A valine on one helix of the target, cyclic pyranopterin monophosphate synthase from Campylobacter jejuni, lies beneath a leucine and two phenylalanines of the starting minibinder. This 63-residue binder lays a helix and a sheet over that helix and pairs its last strand with a target strand. Every structure and binding effect here is computed rather than measured.

Target sequence: MKLSHLDEKNHPKMVDVSDKNITLRIATASGIIYMSQEAFDVIKNNTAKKGPVLQTAIVAAIMGVKKTSEIIPMCHPLMLSKVETNIVEFVKECAFKLIVTVKCEGKTGVEMEALSGVSIGLLTIYDMIKAIDKSMRITDIVLESKEGGKSGKFVRS

Starting binder: EKIFDDNLSKDELPSFLSTEMTALENEAKDGETASLIFILEGDRFKTSIKKDGDKTTLSAKLL

Structure prediction before any mutation:
């Protein structure tokens, strides 16, 4: 739909300002990896042979965010302004939840970047501990929220 | 906050974190955030540890 062009400085006319708006785009994604008690304890005690698992995974998640356009065919390179990661542990379930938040000023959302970061971070946990537990399960990779753009805010219920 | 200017390769990351995050965790005071800034494959990263009682919280971000 084409809106009539309106310049508020000169006279009333409508501009299609939605066409190419650069806005702040934010997305948060998460995912969970479940494992055996033995694998969980090795990670918590920071005794894994390949090094510190959680610390490595949260950095690798950021690398995954940055590499999204190289792997996901419909994603284009973006100038990311903020990428943050953190880990939540579930002691009873022997599980870790990786949370990735991405911010970008741009014309497209960043939900795929957040989801990719989660995916790569969880795969890094798997890779570093797989000698102990090959039956680990990565699950619940989801978009938690997004905002910015024309469609407004999404929050998972 | 510790700052490292050497550009790390991906292969160096686990051993670097093993040494420097362990040192940071040992030096962190309860209730305070301790941070490490480093360069990996040309990008600047910040990793942080916060001790809060018996809980340790880990986070990272791209600078």
């Amino acid at each position: 739909m084409k809106l009539s062009h309106l310049d508020e400085k000169n006279h009333p006319k409508m501009v299609d300002v939605s066409d190419k708006n650069i806005t702040l785009r934010i997305a948060t994604a998460s995912g969970i990896i479940y494992m055996s008690q033995e694998a969980f304890d090795v990670i918590k005690n920071n005794t894994a042979k390949k090094g510190p698992v959680l610390q490595t995974a949260i950095v690798a998640a950021i690398m995954g965010v940055k590499k999204t356009s190289e792997i996901i065919p419909m994603c284009h390179p973006l100038m990311l302004s903020k990428v943050e990661t953190n880990i939540v542990e579930f002691v009873k379930e022997c599980a870790f939840k990786l949370i990735v938040t991405v911010k970008c000023e741009g014309k497209t959302g960043v939900e795929m970047e957040a989801l990719s970061g989660v995916s790569i971070g969880l795969l890094t946990i798997y890779d570093m501990i797989k000698a102990i537990d090959k039956s680990m399960r990565i699950t619940d990779i989801v978009l938690e929220s997004k905002e910015g753009g024309k469609s407004g805010k999404f929050v998972r219920s | 906050e510790k700052i490292f200017d050497d550009n790390l390769s991906k292969d160096e990351l686990p051993s670097f974190l093993s040494t420097e995050m362990t040192a940071l965790e040992n030096e962190a005071k309860d209730g305070e955030t301790a941070s490490l800034i480093f360069i990996l494959e040309g990008d600047r990263f910040k990793t942080s540890i916060k001790k809060d009682g018996d809980k340790t919280t880990l986070s990272a971000k791209l600078l």

Each design mutates the binder and is compared with the incumbent, the best design so far.

## Design 1

Binder L17, on the helix, packs against target P52, Q55 and T56. Is L17→V predicted to hurt binding?

Yes, predicted binding suffers. Valine touches only P52, probably because it is too short to reach the other two.

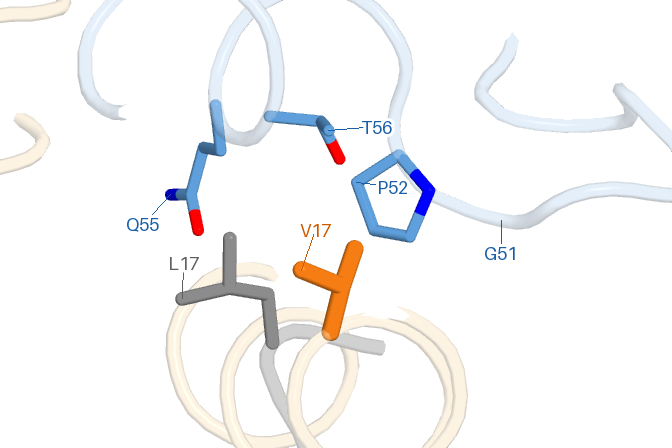
L17→V near target P52, Q55 and T56, with the old side chain gray, the new one orange and target residues blue. In every panel, a dashed line is a polar contact in that particular model; the discussion ignores those that don't recur across predictions.

## Design 2

Binder L17 and S18 both touch target P52. On the last strand, L58 meets target L54 and Q55, and K61 meets target E84. Are L17→H, S18→I, L58→T and K61→M together predicted to be enhancing, neutral or detrimental?

Strongly detrimental. The binder finds no reliable placement, so contacts cannot show which mutation is responsible.

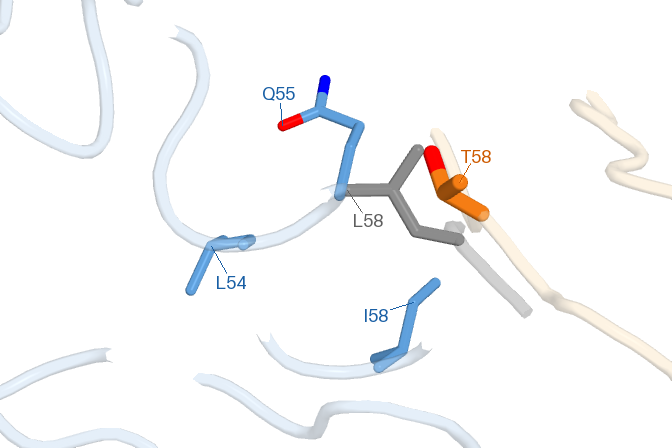
L58→T laid onto the incumbent's pose, beside target L54, Q55 and I58.

## Design 3

Binder K10 rests on target M63, S18 on P52, and L58 on L54 and Q55, while binder D43 forms a salt bridge with target K66. Would K10→V, S18→I, D43→W and L58→T leave predicted binding unaffected?

No, it drops sharply. On the target, valine only grazes M63, isoleucine shifts to G51, tryptophan covers M63, K66 and K67, and threonine adds I58. Losing the charge pair may contribute, though no mutation is isolated.

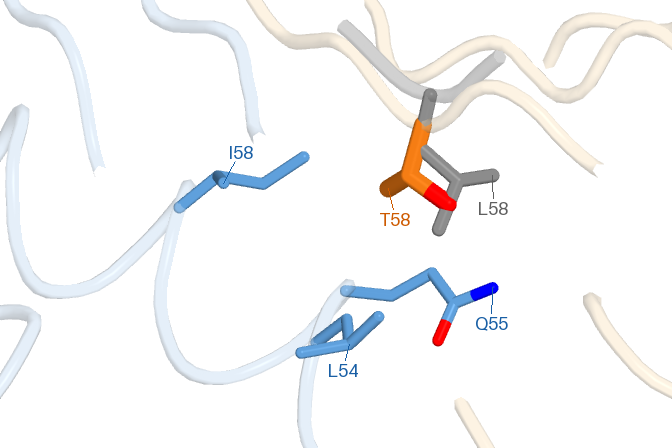
L58→T beside target L54, Q55 and I58.

## Design 4

Binder P14, on the helix, brushes target K50, P52 and T56. How does predicted binding shift, if at all, with P14→W?

It shifts downward. Tryptophan packs against K50 alone, and may be too bulky to settle beside this target loop.

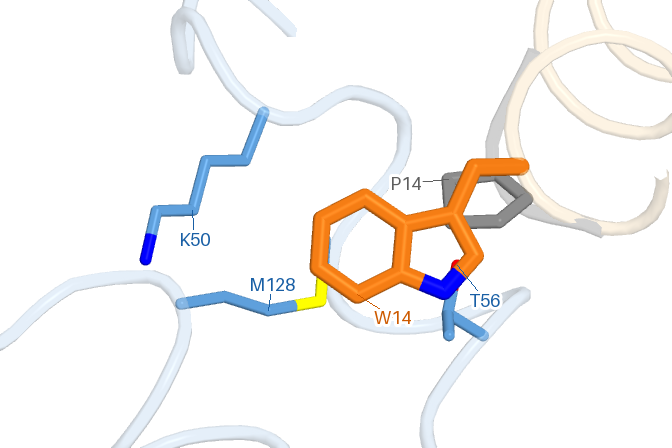
P14→W near target K50, T56 and M128.

## Design 5

Binder T47, on the third strand, only grazes target V59. Could T47→I cost the binder some of its modelled grip?

No, the modelled grip tightens, and T47→I is carried forward in a new incumbent. Isoleucine packs on V59, and binder L58 gains contact with target I58. Replacing a hydroxyl with a longer hydrocarbon branch probably suits this greasy patch.

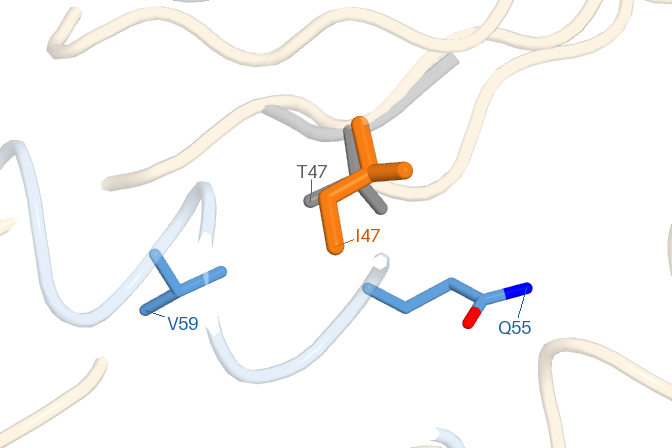
T47→I near target Q55 and V59.

## Design 6

Binder F38, F45 and I47 surround target V59, with F45 also on target I62. Binder A60 touches target I58 and hydrogen-bonds through its backbone to target T85. Do F38→Y, F45→Y, I47→M and A60→H strengthen predicted binding?

No, it gets much weaker, and no dependable pose emerges. Added bulk and polar groups may disrupt the nonpolar cluster, but the blame cannot be divided.

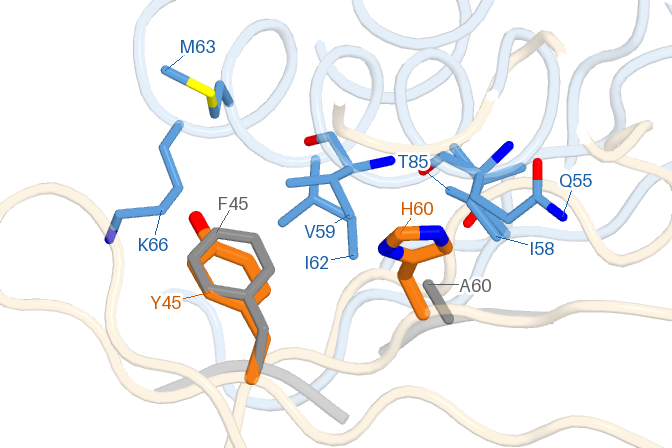
A60→H and F45→Y laid onto the incumbent's pose, near target I58, V59, I62 and T85.

## Design 7

Binder L13 reaches from the helix to target V59. Is L13→M expected to hurt binding?

Yes, the prediction worsens. Methionine still touches V59, but binder L17, F38 and L40 lose target P52, V59 and M63 respectively. Leucine's branched shape may hold the surrounding packing together better.

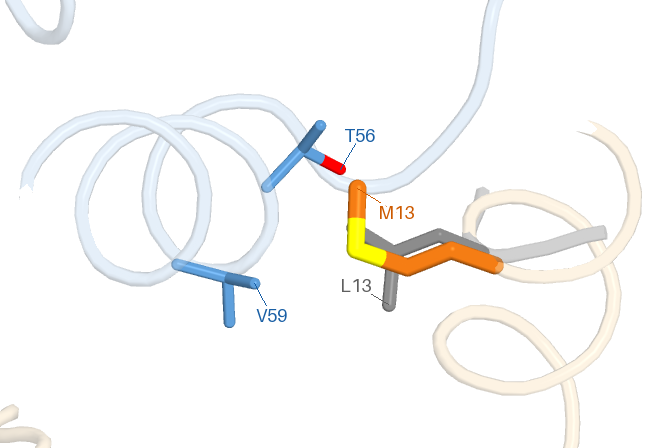
L13→M near target T56 and V59.

## Design 8

Binder K10 touches target M63, and F16 has no lasting target contact. Binder L17 covers target P52, Q55 and T56, and L58 covers target L54, Q55 and I58. Is the computed effect of K10→E, F16→L, L17→F and L58→Y enhancing, neutral or detrimental?

Heavily detrimental. Glutamate leaves M63, the new leucine stays off the target, and tyrosine loses I58. Phenylalanine reaches target V59 while binder L13 and F38 lose it, so the ring may be displacing useful neighbours.

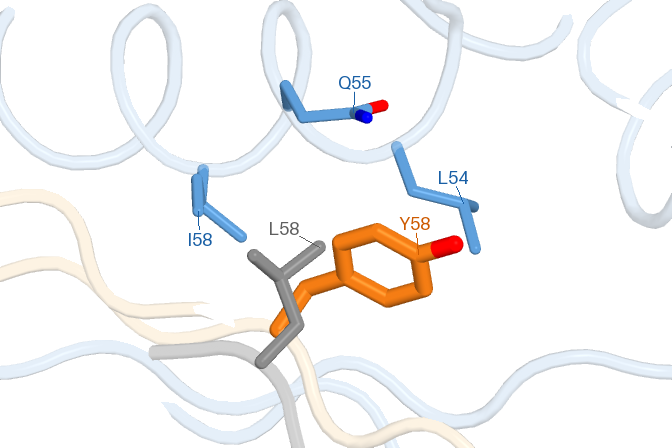
L58→Y beside target L54, Q55 and I58.

## Design 9

Binder T57, on the last strand, has no consistent target contact. Is it true that T57→L leaves predicted binding unaffected?

Yes, essentially, and the incumbent stays. Leucine also misses the target, which likely explains the indifference.

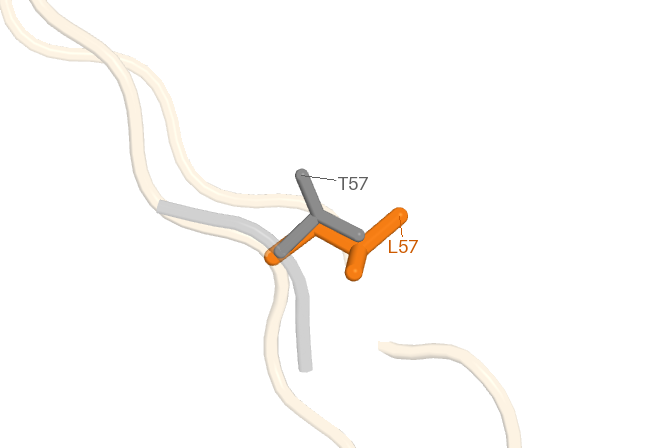
T57→L, with no target residue close enough to draw.

## Design 10

Binder L58 packs on target L54, Q55 and I58, and its backbone pairs with target I87. Which way, if any, does L58→N move predicted binding?

It hardly moves, so the incumbent stands. Asparagine keeps the backbone pairing and trades packing for a hydrogen bond to Q55, while binder S18 and F38 lose their target contacts. The new bond may offset those losses.

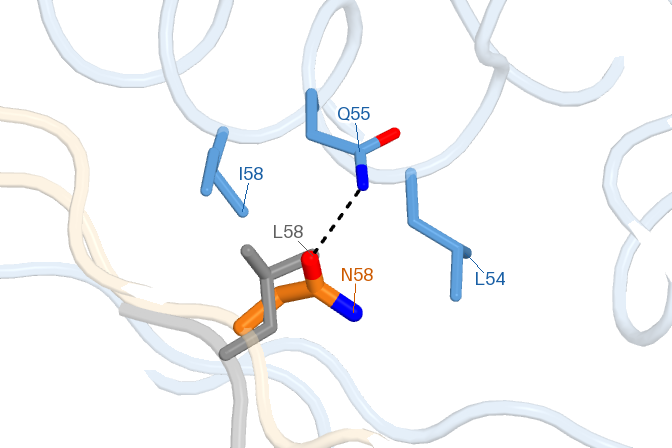
L58→N beside target L54, Q55 and I58.

## Design 11

Binder P14 grazes target K50, P52 and T56, S18 rests on P52, T57 has no steady partner, and L58 lies against target L54, Q55 and I58. Could P14→S, S18→G, T57→L and L58→Y loosen the modelled grip?

No, it tightens, and all four join T47→I in the new incumbent. Serine hydrogen-bonds to the backbone of target K50. Tyrosine packs on L54 and Q55 and hydrogen-bonds to Q55. Glycine and binder L17 ease off P52, L57 stays clear, and binder K55 gains target E89.

The new hydrogen bonds plausibly help, but neither is isolated, and L58→Y also appears in the much weaker design 8.

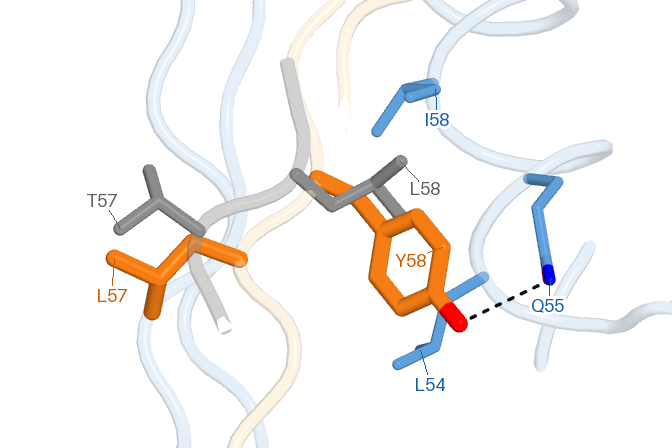
L58→Y and T57→L near target L54, Q55 and I58.

## Design 12

Binder T22, on the helix, brushes target N46. Does T22→V strengthen predicted binding?

No, it stays about the same, and the mutation is not kept. Valine packs on target P52 and binder D54 gains a backbone hydrogen bond to target K44, but binder M21 loses target Q55. These changes may cancel.

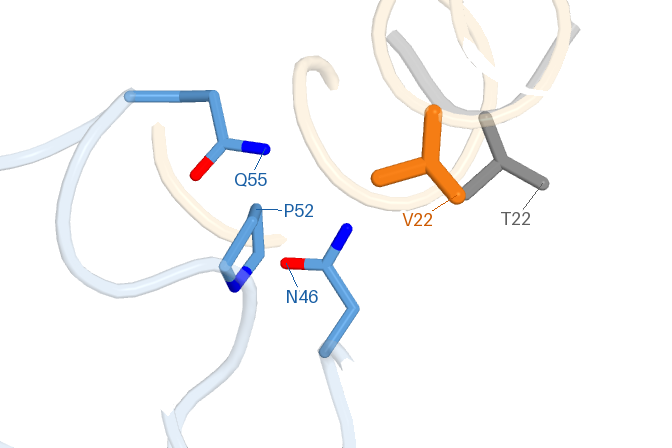
T22→V near target N46, P52 and Q55.

## Design 13

Binder M21 and Y58 both meet target Q55, binder K55 touches target E89, and binder L62 packs on target I62, K66 and V83. Are M21→L, K55→N, Y58→Q and L62→W predicted to hurt binding?

Yes, badly. Leucine and glutamine still reach Q55, tryptophan adds target L80, and binder K61 gains a salt bridge to target E84. However, asparagine only skims target K44 and E89, position 58 loses its backbone bond to target I87, and binder E25 loses its hydrogen bond to Q55. Frayed strand pairing may be part of the cause.

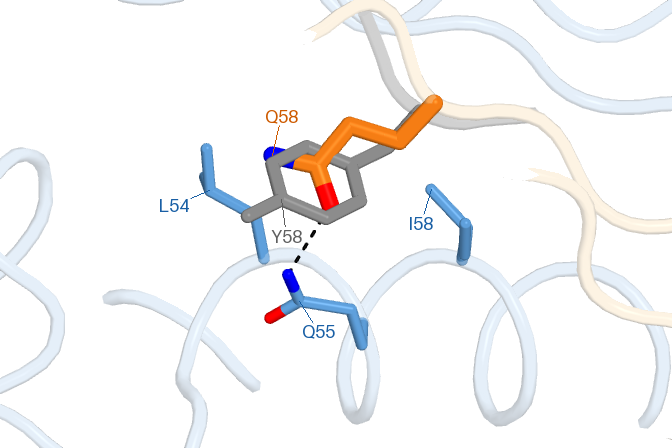
Y58→Q beside target L54, Q55 and I58.

## Design 14

Binder E25 hydrogen-bonds to target Q55, and D43 pairs with target K66. Binder F45 and L62 both pack on target I62, among other neighbours. Are E25→N, D43→Y, F45→M and L62→Y computed to be enhancing, neutral or detrimental?

Detrimental. Asparagine loses Q55, and Y43 packs on target M63 and K66 without a salt bridge. Methionine adds M63, while Y62 hydrogen-bonds to K66 but leaves I62. Binder I47 also slips off target V59. The new contacts apparently fail to repay these losses.

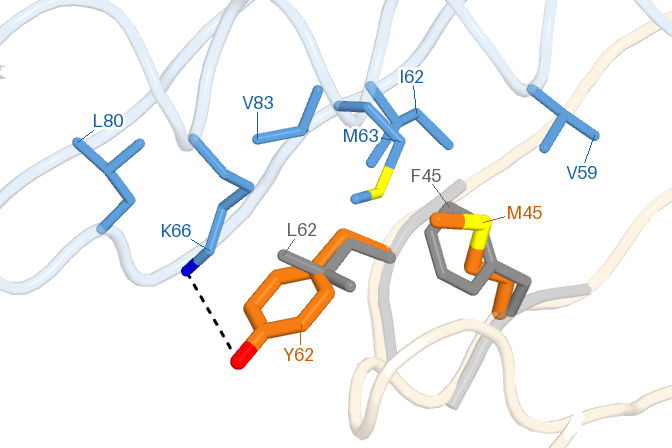
L62→Y and F45→M near target V59, I62, M63, K66 and V83.

## Design 15

Binder F4, on the first strand, makes no steady target contact. Would F4→I leave predicted binding unaffected?

Yes, near enough, and the incumbent remains. Isoleucine also stays off the interface, the likely reason, although binder I47 shifts from target V59 to Q55 and I58.

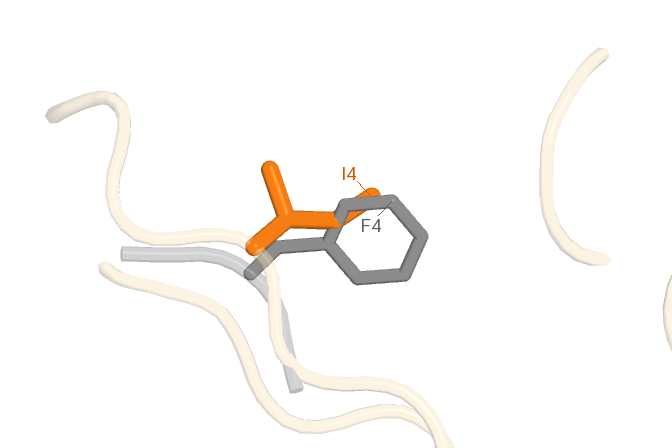
F4→I, with no target residue near enough to show.

## Design 16

Binder L40, on the second strand, packs on target M63. How does predicted binding shift, if at all, with L40→V?

It shows no real shift, so leucine stays. Valine still reaches M63, which gains binder F45 and loses binder K10. A smaller nonpolar side chain seems sufficient here.

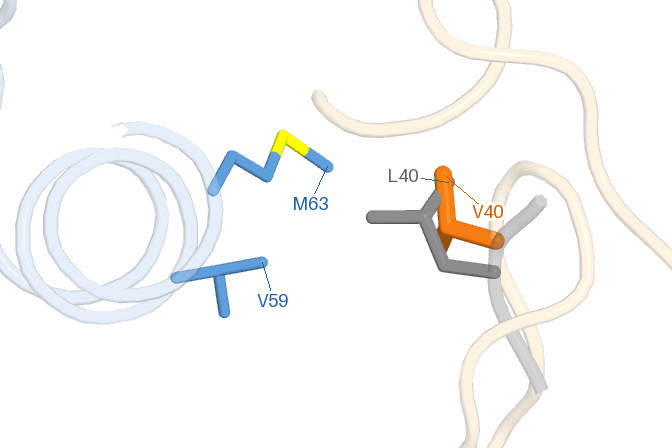
L40→V near target V59 and M63.

## Design 17

Binder E25 bonds to target Q55, F45 covers target V59 and I62, I47 touches V59, and K61 touches target E84. Could E25→L, F45→H, I47→M and K61→L cost some modelled grip?

Yes, a great deal. L25 merely brushes target N46, histidine keeps only I62, methionine moves to target Q55 and I58, and L61 adds target K82. Uncovering V59 and losing the Q55 bond are plausible causes, though neither is tested alone here.

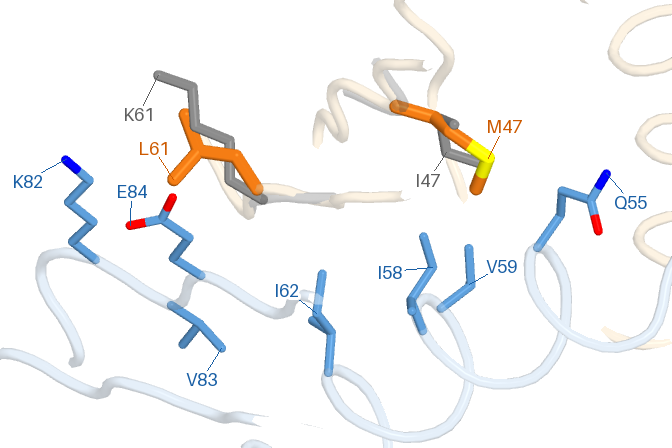
K61→L and I47→M near target Q55, I58, V59, K82 and E84.

## Design 18

Binder F45, on the third strand, packs on target V59 and I62. Does F45→D strengthen predicted binding?

No, it gets weaker. Aspartate scarcely reaches either residue, and binder K55 loses target E89. A short, charged side chain is probably a poor substitute for a ring on this nonpolar surface.

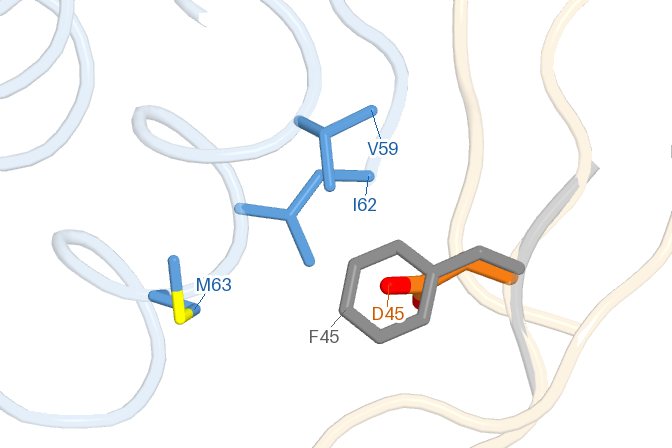
F45→D near target V59, I62 and M63.

## Design 19

Binder F38, on the second strand, packs on target V59. Is F38→Y predicted to hurt binding?

Yes, severely. Tyrosine only grazes V59, and binder K55 loses target E89. The extra hydroxyl likely finds neither room nor a partner in the nonpolar cluster, which could also account for design 6.

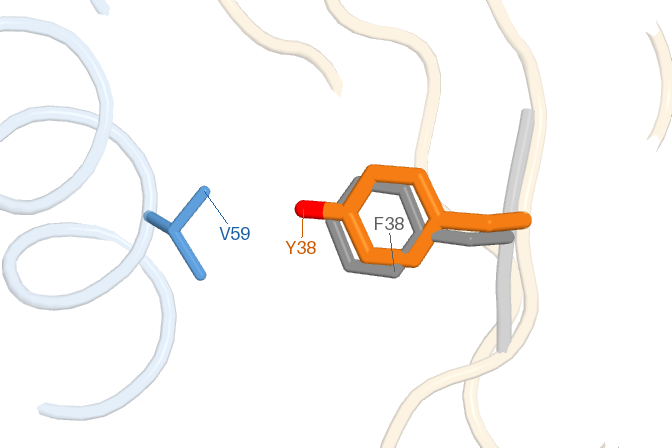
F38→Y beside target V59.

## The overall best

Design 11 is the overall best, carrying P14→S, S18→G, T47→I, T57→L and L58→Y. It is predicted to bind better than the start, with a confidently modelled interface.

Final binder: EKIFDDNLSKDELSSFLGTEMTALENEAKDGETASLIFILEGDRFKISIKKDGDKTLYSAKLL

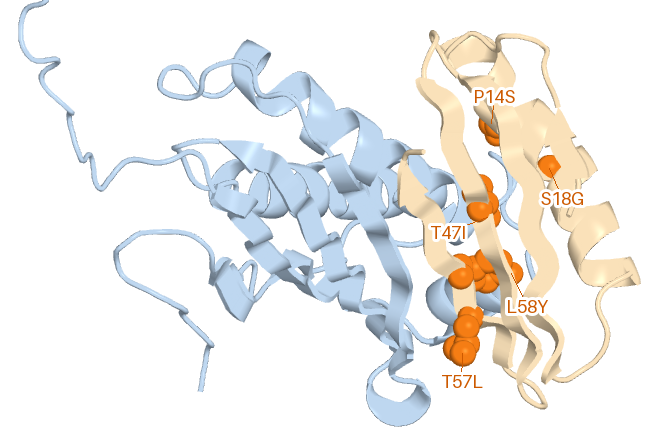
The final complex, with the target pale blue, the binder pale orange and side chains that differ from the start as orange spheres.

## What this target wants

The predictions favor a closely fitted nonpolar cover for target V59 and I62: leucine at binder position 13, phenylalanine at 38 and 45, and isoleucine at 47. Leucine also outperforms valine at 17, whereas either serves at 40.

Around that core, the best model pairs the backbone of binder 58, 60 and 62 with target I87, T85 and V83. It also bonds binder S14 to the target K50 backbone, binder E25 and Y58 to target Q55, and binder D43 to target K66, though these bonds are not tested singly. Binder position 58 accepts either nonpolar packing or a hydrogen-bonding side chain, and 4, 22 and 57 tolerate the substitutions tried.

The predictions disfavor tyrosine at binder 38, aspartate at 45, tryptophan at 14 and methionine at 13. They also caution against changing several residues around target V59 at once.